Q: How can a helical minibinder grip a surface made mostly of β-strands, where hydrophobic side chains lie among polar and charged ones? The target is a nuclear transport factor 2 family protein from Hyphomicrobiales.

Target: MTQDSSEEAAIRAAESALYAAMIAVDLAALDKVLSPDLSYIHSTAVAEGKAEYLDRVKARHYDYNSIASRDVVMRIRGDLAVMNGTLDMAVATAGGPNLMMTLLFVLIWTKQDGRWLLSLRQAINAGVRPA

Starting binder, 90 residues: MNVSDLLFMLSDEEIKEIKKVIEENGLGEEYKEKLKKVAEDIQPILGITMFLQVVKKVNPEKAIKLFKKSKQLLADDVFEKYDKKKKENQ

The two are predicted to dock like this:
């Protein structure tokens, strides 16, 4: 396996760990995959840093039921990676209904101390339906 | 990169409708205030996201097209800055 293929696999594993931690409300696992400099920009244009995002996940302000990415493409340059694709996410926000959202997304990953951490998330809602 | 880099993809009619949405929904001052308060290193991305929320109200298919273009420009910009920093540090 080439170094780029190994890095791609590591980033995909970090992405999977991120989604699993979001669904499980696993704050310790989230802490391990989120960069201290995180900017999490929701499709609603709400922007949160790492501490703010963790607080809202803990409070179940975002109640994630399923998260799956598809059509994923990434570019890696040294310790910087830009990933984009489509995300199918079943989520209830602020006690509202559980909605299946189709999002187009960008994730920026940075490698810190041998680990790929999420530094930025941006998304746009491309479709919404009842989950 | 920023919202101005995407304006070429909008017609004059679409820009006029976008301005109407901003004004009619009371978004003008809150929108401007949020753009001014966004941190420098995330300011363009948050601004683009805010802009695309307005574009979706006018033409949702165009908003998706603009997002796809913005992700291309973002990736190019981020890697270009990364490469430039490596050269300056050599």
């Amino acid at each position: 396996m080439t170094q780029d293929s190994s890095e791609e696999a590591a980033i995909r594993a970090a992405e999977s760990a991120l989604y699993a931690a979001m669904i499980a409300v696993d704050l310790a696992a989230l802490d391990k995959v989120l960069s201290p400099d995180l900017s999490y920009i929701h499709s609603t244009a709400v922007a949160e840093g790492k501490a703010e995002y963790l607080d809202r996940v803990k409070a179940r302000h975002y109640d994630y039921n399923s998260i799956a990415s598809r059509d994923v493409v990434m570019r890696i340059r040294g310790d910087l990676a830009v990933m984009n694709g489509t995300l199918d996410m079943a989520v209830a926000t602020a006690g509202g209904p559980n909605l299946m959202m189709t999002l187009l997304f960008v994730l920026i990953w940075t490698k810190q101390d041998g680990r790929w951490l999420l530094s930025l998330r941006q998304a746009i809602n491309a479709g919404v339906r009842p989950a | 990169m920023n919202v101005s880099d995407l304006l070429f993809m909008l017609s004059d009619e679409e820009i006029k409708e976008i301005k109407k949405v901003i004004e009619e929904n009371g978004l003008g001052e809150e929108y401007k205030e949020k753009l001014k308060k966004v941190a420098e290193d995330i300011q363009p991305i948050l601004g683009i996201t805010m802009f695309l929320q307005v574009v979706k109200k006018v033409n949702p298919e165009k908003a998706i097209k603009l997002f796809k273009k913005s992700k291309q420009l973002l990736a190019d910009d981020v890697f270009e800055k990364y490469d430039k920093k490596k050269k300056e540090n050599q």

A: It has to cover the greasy patches while satisfying the polar groups it buries, here mainly using helices 4 and 5. All structures and outcomes are computed rather than measured, so real binding may differ.

Q: How does the V38T variant bind compared with the starting design?

A: Much more tightly, by prediction, and it becomes the running best. The substitution adds a hydroxyl to a binder loop, but neither valine nor threonine makes lasting contact with the target, so the contacts leave the gain unexplained.

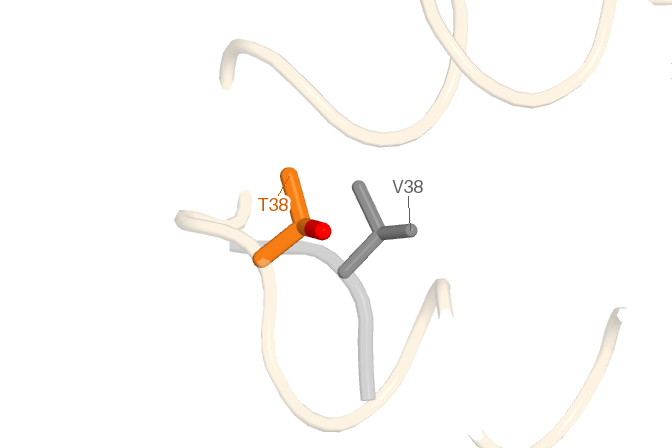
V38T, with no target residue near enough to draw; close-ups show old side chains in gray, new ones in orange and target residues in blue. Here and below, any dashes link polar atoms that lie close in one sampled model; only those that persist from model to model count as bonds in the text.

Q: If Q53N and F79L are the only differences from the running best, does binding stay the same?

A: Yes, predicted binding is about equal, and neither is kept. On helix 4, Asn53 trades contact with target Thr44 for a hydrogen bond to the target's Ser43 backbone. On helix 5, Leu79 retains phenylalanine's contacts with target Arg75, Arg77 and Val82 but misses Leu80. A smaller hydrophobe seems adequate.

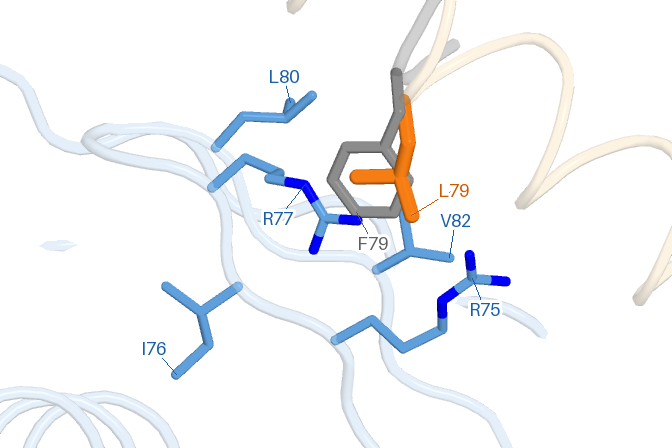
F79L beside target Arg75, Arg77, Leu80 and Val82.

Q: Rate K56Q with A63S as positive, negative or null for affinity.

A: Positive, the prediction says, and both carry forward. Binder Lys56 lies against target Ile124 and hydrogen-bonds to the Asn125 backbone, whereas Gln56 only grazes Asn125. Binder position 63 skims target Ile124 either way. The binder's Ile64 replaces its Lys68 against target Leu104, but no contact clearly explains the gain.

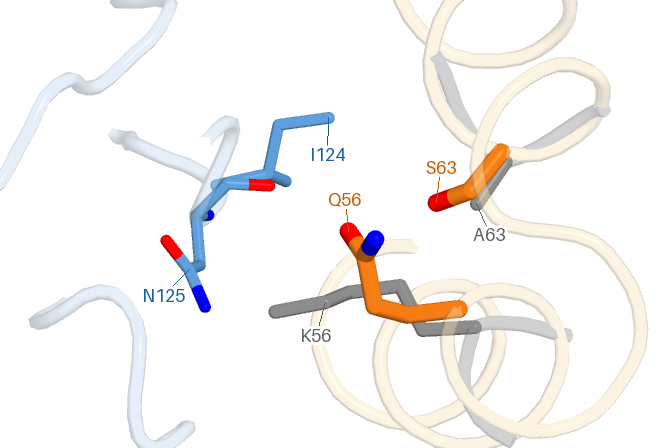
K56Q and A63S near target Ile124 and Asn125.

Q: Do K34F and I45V give better affinity than the running best has?

A: No, far poorer predicted affinity. On helix 3, Phe34 loses lysine's hydrogen bond to the target's Ala45 backbone. On helix 4, the shorter Val45 still meets target Ile41, Leu120 and Gln122, but its backbone hydrogen bond to Gln122 disappears. Either loss could matter.

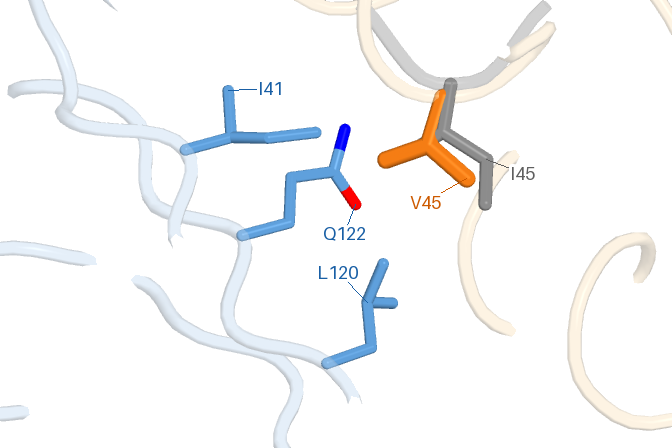
I45V beside target Ile41, Leu120 and Gln122.

Q: What's the binding outcome of L52Y with F79G?

A: A large predicted reduction, and the binder cannot be placed reliably. Glycine removes the ring that covers target Leu80 and Val82, while tyrosine might crowd target Ile124, where binder Leu52 rests. Both explanations are conjecture.

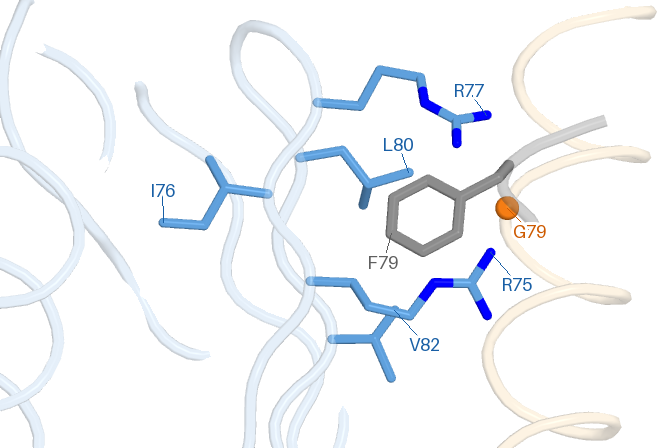
F79G laid onto the earlier pose, near target Arg75, Arg77, Leu80 and Val82.

Q: By your best estimate, does F79Q strengthen, weaken or preserve binding?

A: Weakens it greatly, by this estimate. Gln79 holds none of phenylalanine's contacts steadily. Binder Tyr82 also loses its hydrogen bond to target Asp79, and binder Asp83 its salt bridge to target Arg77. A polar amide apparently cannot anchor helix 5 on this patch.

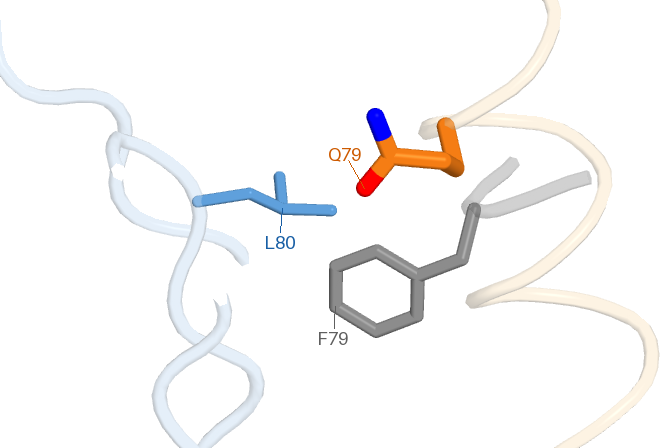
F79Q near target Leu80, with the old binder laid onto the new pose.

Q: Describe how a variant with I45W, T49Y and Q53V binds.

A: Far more weakly than the running best, as modelled. Binder Trp45 leaves target Ile41 and Leu120 and only brushes Gln122. Binder Tyr49 meets that glutamine without threonine's hydrogen bond, and Val53 shifts from target Thr44 to Ala45. The bulky rings may wedge helix 4 away.

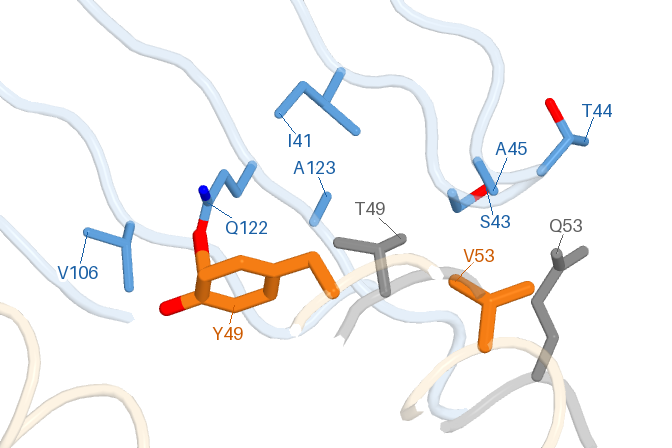
T49Y and Q53V among target Ile41, Thr44, Ala45 and Gln122.

Q: With only I45H and F79S changed, does binding remain the same?

A: No, it is expected to fall sharply, and no dependable bound arrangement emerges. Both helices lose a hydrophobic side chain to a more polar one, plausibly weakening their hold, though the effects cannot be separated.

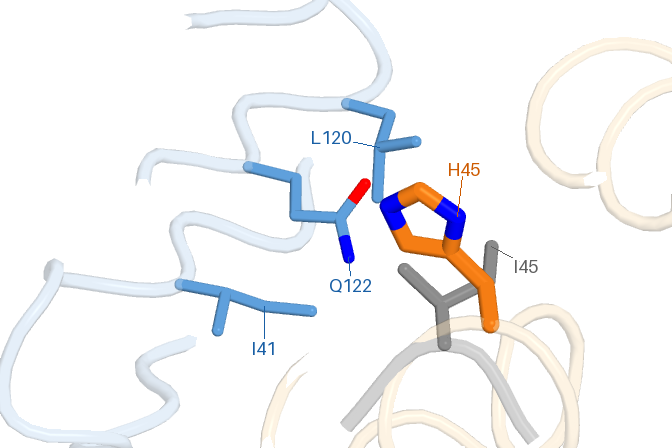
I45H laid onto the earlier pose, near target Ile41, Leu120 and Gln122.

Q: How do you rate L46M, L52E and F79M for affinity?

A: Strongly negative, by prediction. Binder Met79 keeps phenylalanine's partners, while Met46 loses target Ile41. Binder Glu52 gains a hydrogen bond to target Gln122 but puts a charge against hydrophobic Ile124. That may be costly, although this round does not isolate it.

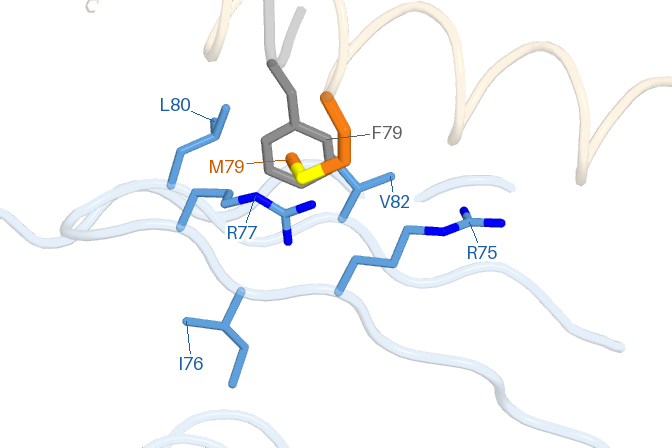
F79M beside target Arg75, Arg77, Leu80 and Val82.

Q: Do Q53M, K68Q and K71S improve affinity?

A: Yes, computed affinity is better, and all three join the running best. Binder Met53 gives up a hydrogen bond to the target's Thr44 backbone and lies across Thr44 and Ala45. Binder Gln68, like lysine, hardly reaches target Leu104. Binder Ser71 loses lysine's hydrogen bond to target Asn84, while binder Leu74 gains target Ile108. Added nonpolar contact may outweigh the lost bonds.

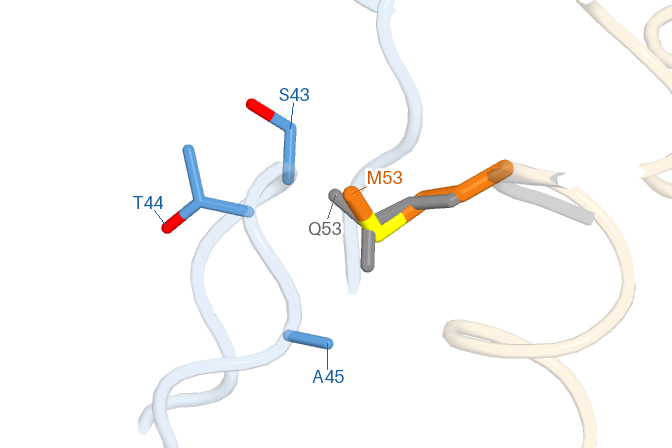
Q53M beside target Ser43, Thr44 and Ala45.

Q: What happens to binding with T49S and Y82W?

A: No meaningful shift is predicted, so neither stays. Binder Ser49, lacking threonine's methyl, loses target Ile41 but keeps the hydrogen bond to Gln122. Binder Trp82 still covers target Arg77 and Leu80, exchanging a hydrogen bond to the Asp79 backbone for contact with Gly78. The essential chemistry seems preserved.

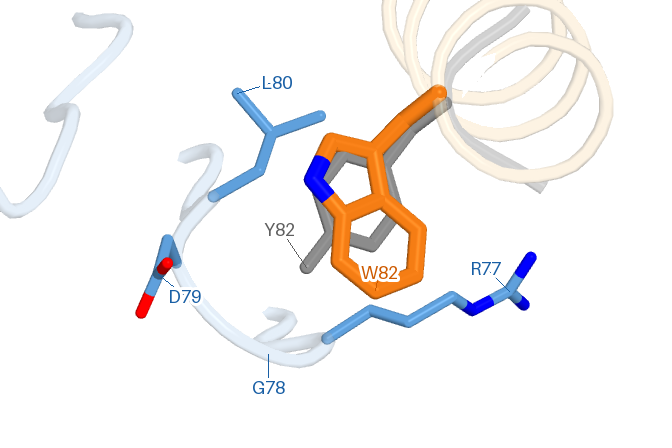
Y82W beside target Arg77, Gly78, Asp79 and Leu80.

Q: Would you estimate that D83G strengthens, weakens or preserves binding?

A: Weakens it, by this estimate. Glycine removes binder Asp83's salt bridge to target Arg77 and offers no stable contact instead. Its flexibility may also loosen helix 5.

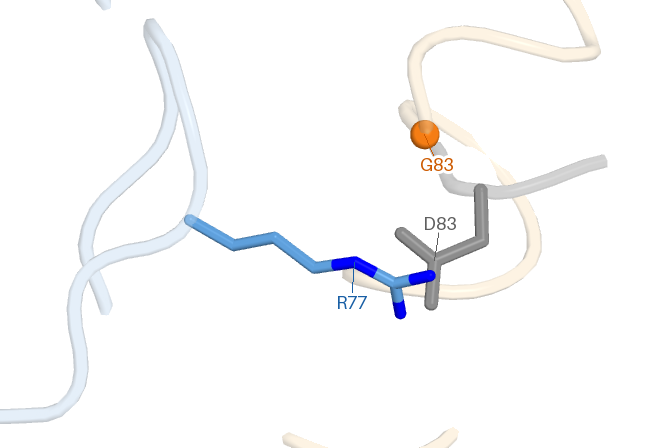
D83G near target Arg77.

Q: How does a variant with I48W, L52F and Y82E compare with the running best?

A: It is predicted to bind much more weakly. Binder Trp48 and Phe52 add bulk near target Gln122 and Ile124 without finding new partners, and binder Ile45 loses its backbone hydrogen bond. Binder Glu82 keeps target Leu80 but loses Arg77 and Asp79. Either helix could be responsible.

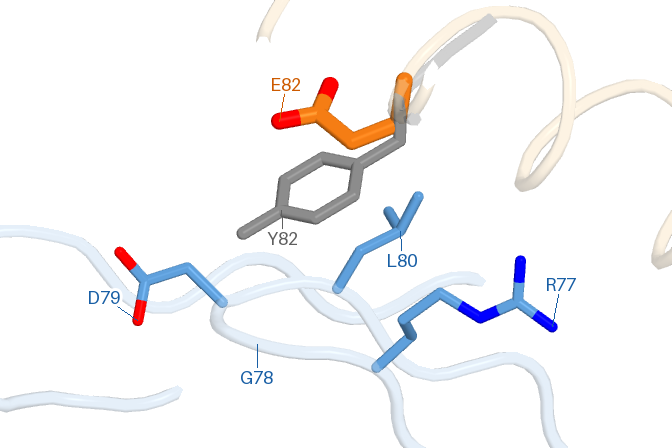
Y82E beside target Arg77, Gly78, Asp79 and Leu80.

Q: If L46F, L52R and F67Y are the only differences, is binding unchanged?

A: No, modelled binding drops steeply. Binder Phe46 adds contact with target Ile41, and Tyr67 on helix 5 adds hydrogen bonds to target Val106 and Gln122. However, binder Arg52 sets a charge beside target Ile124, and binder Ile45 loses target Ile41 and its backbone bond to Gln122. The new contacts apparently cannot compensate.

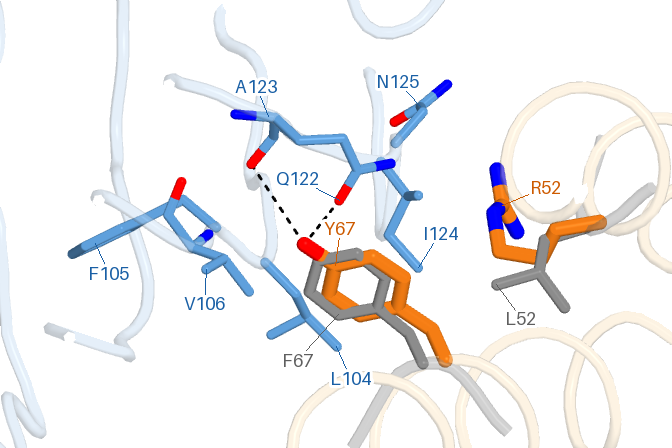
F67Y and L52R among target Leu104, Val106, Gln122 and Ile124.

Q: Is A75I positive, negative or null for affinity?

A: Null, by prediction, so alanine stays. On helix 5, Ile75 keeps target Val82 and also reaches target Arg75, but binder Leu74 loses target Ile108. These changes may cancel.

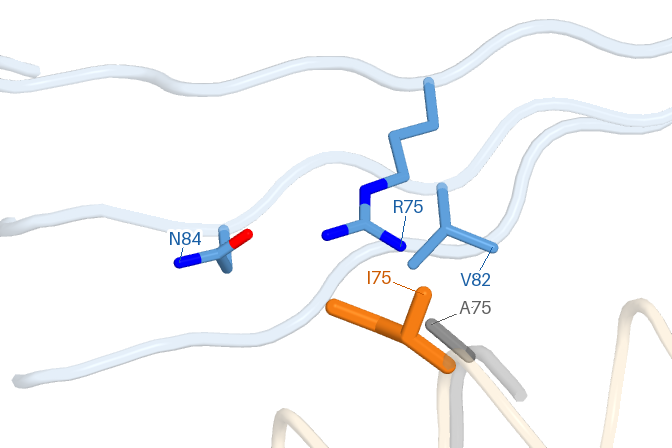
A75I beside target Arg75, Val82 and Asn84.

Q: Do S71N and L74Y give better affinity?

A: No, poorer predicted affinity. Binder Asn71 meets target Val106 more fully than serine does, and Tyr74 reaches target Leu120 as well as Ile108. Binder Ile45 loses that same leucine, suggesting that the ring competes for its space.

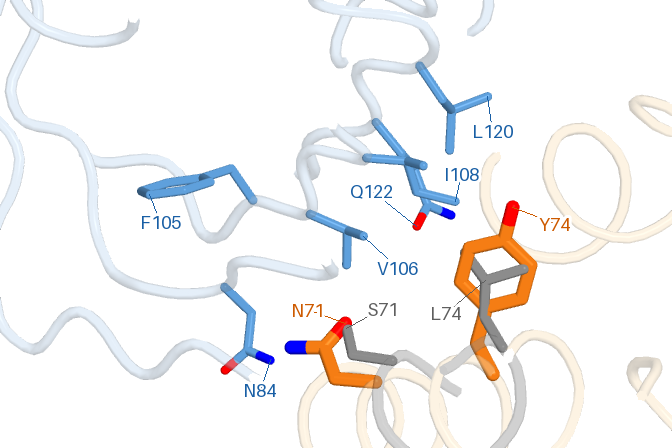
L74Y and S71N among target Asn84, Val106, Ile108 and Leu120.

Q: What's the binding outcome of I48E?

A: A large computed reduction. Binder Ile48 only skims target Gln122, whereas Glu48 hydrogen-bonds to it. Binder Ile45 loses its backbone bond to that glutamine, Lys34 its bond to target Ala45, and Ile42 its contact with target Ser39. The carboxylate may divert Gln122 and unseat helix 4.

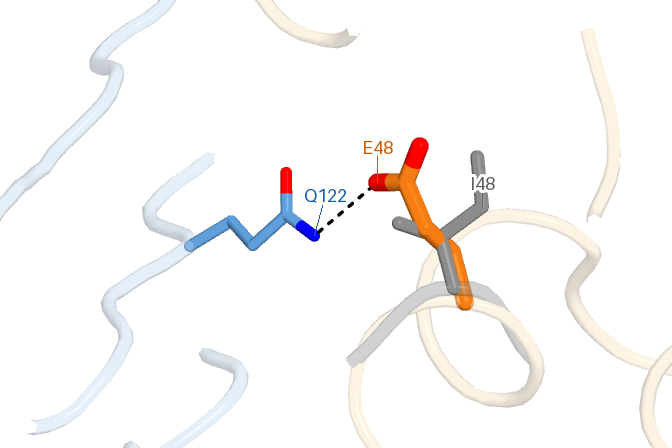
I48E beside target Gln122.

Q: Which design is best overall?

A: The one carrying V38T, Q53M, K56Q, A63S, K68Q and K71S. It is predicted to bind far better than the start, with a confidently modelled interface.

Final binder: MNVSDLLFMLSDEEIKEIKKVIEENGLGEEYKEKLKKTAEDIQPILGITMFLMVVQKVNPEKSIKLFQKSSQLLADDVFEKYDKKKKENQ

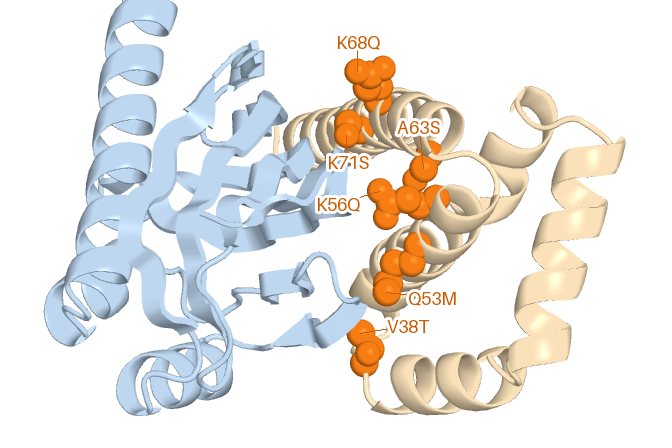
The final complex, with the target pale blue, the binder pale orange and the substituted side chains as orange spheres.

Q: What does this target want from a binder?

A: On helix 4, the predictions favor moderately sized hydrophobes: Ile45 against target Ile41 and Leu120, Leu52 against target Ile124, and Met53 over target Thr44 and Ala45, though these positions change only in combinations. They favor hydrogen bonds to target Gln122 from the binder's Ile45 backbone and a small hydroxyl side chain at 49. Away from the interface, they prefer threonine to valine at binder position 38.

On helix 5, they favor keeping Phe67 over target Leu104 and Val106, a sizeable hydrophobe at 79 by target Val82, an aromatic ring at 82, and Asp83 paired with target Arg77. They discourage polar or tiny residues at binder position 79, glutamate at 48 and, less certainly, charges at 52 or large rings at 45, 48, 49, 52 and 74. Extra contacts are not favored when they displace Ile45 from its partners.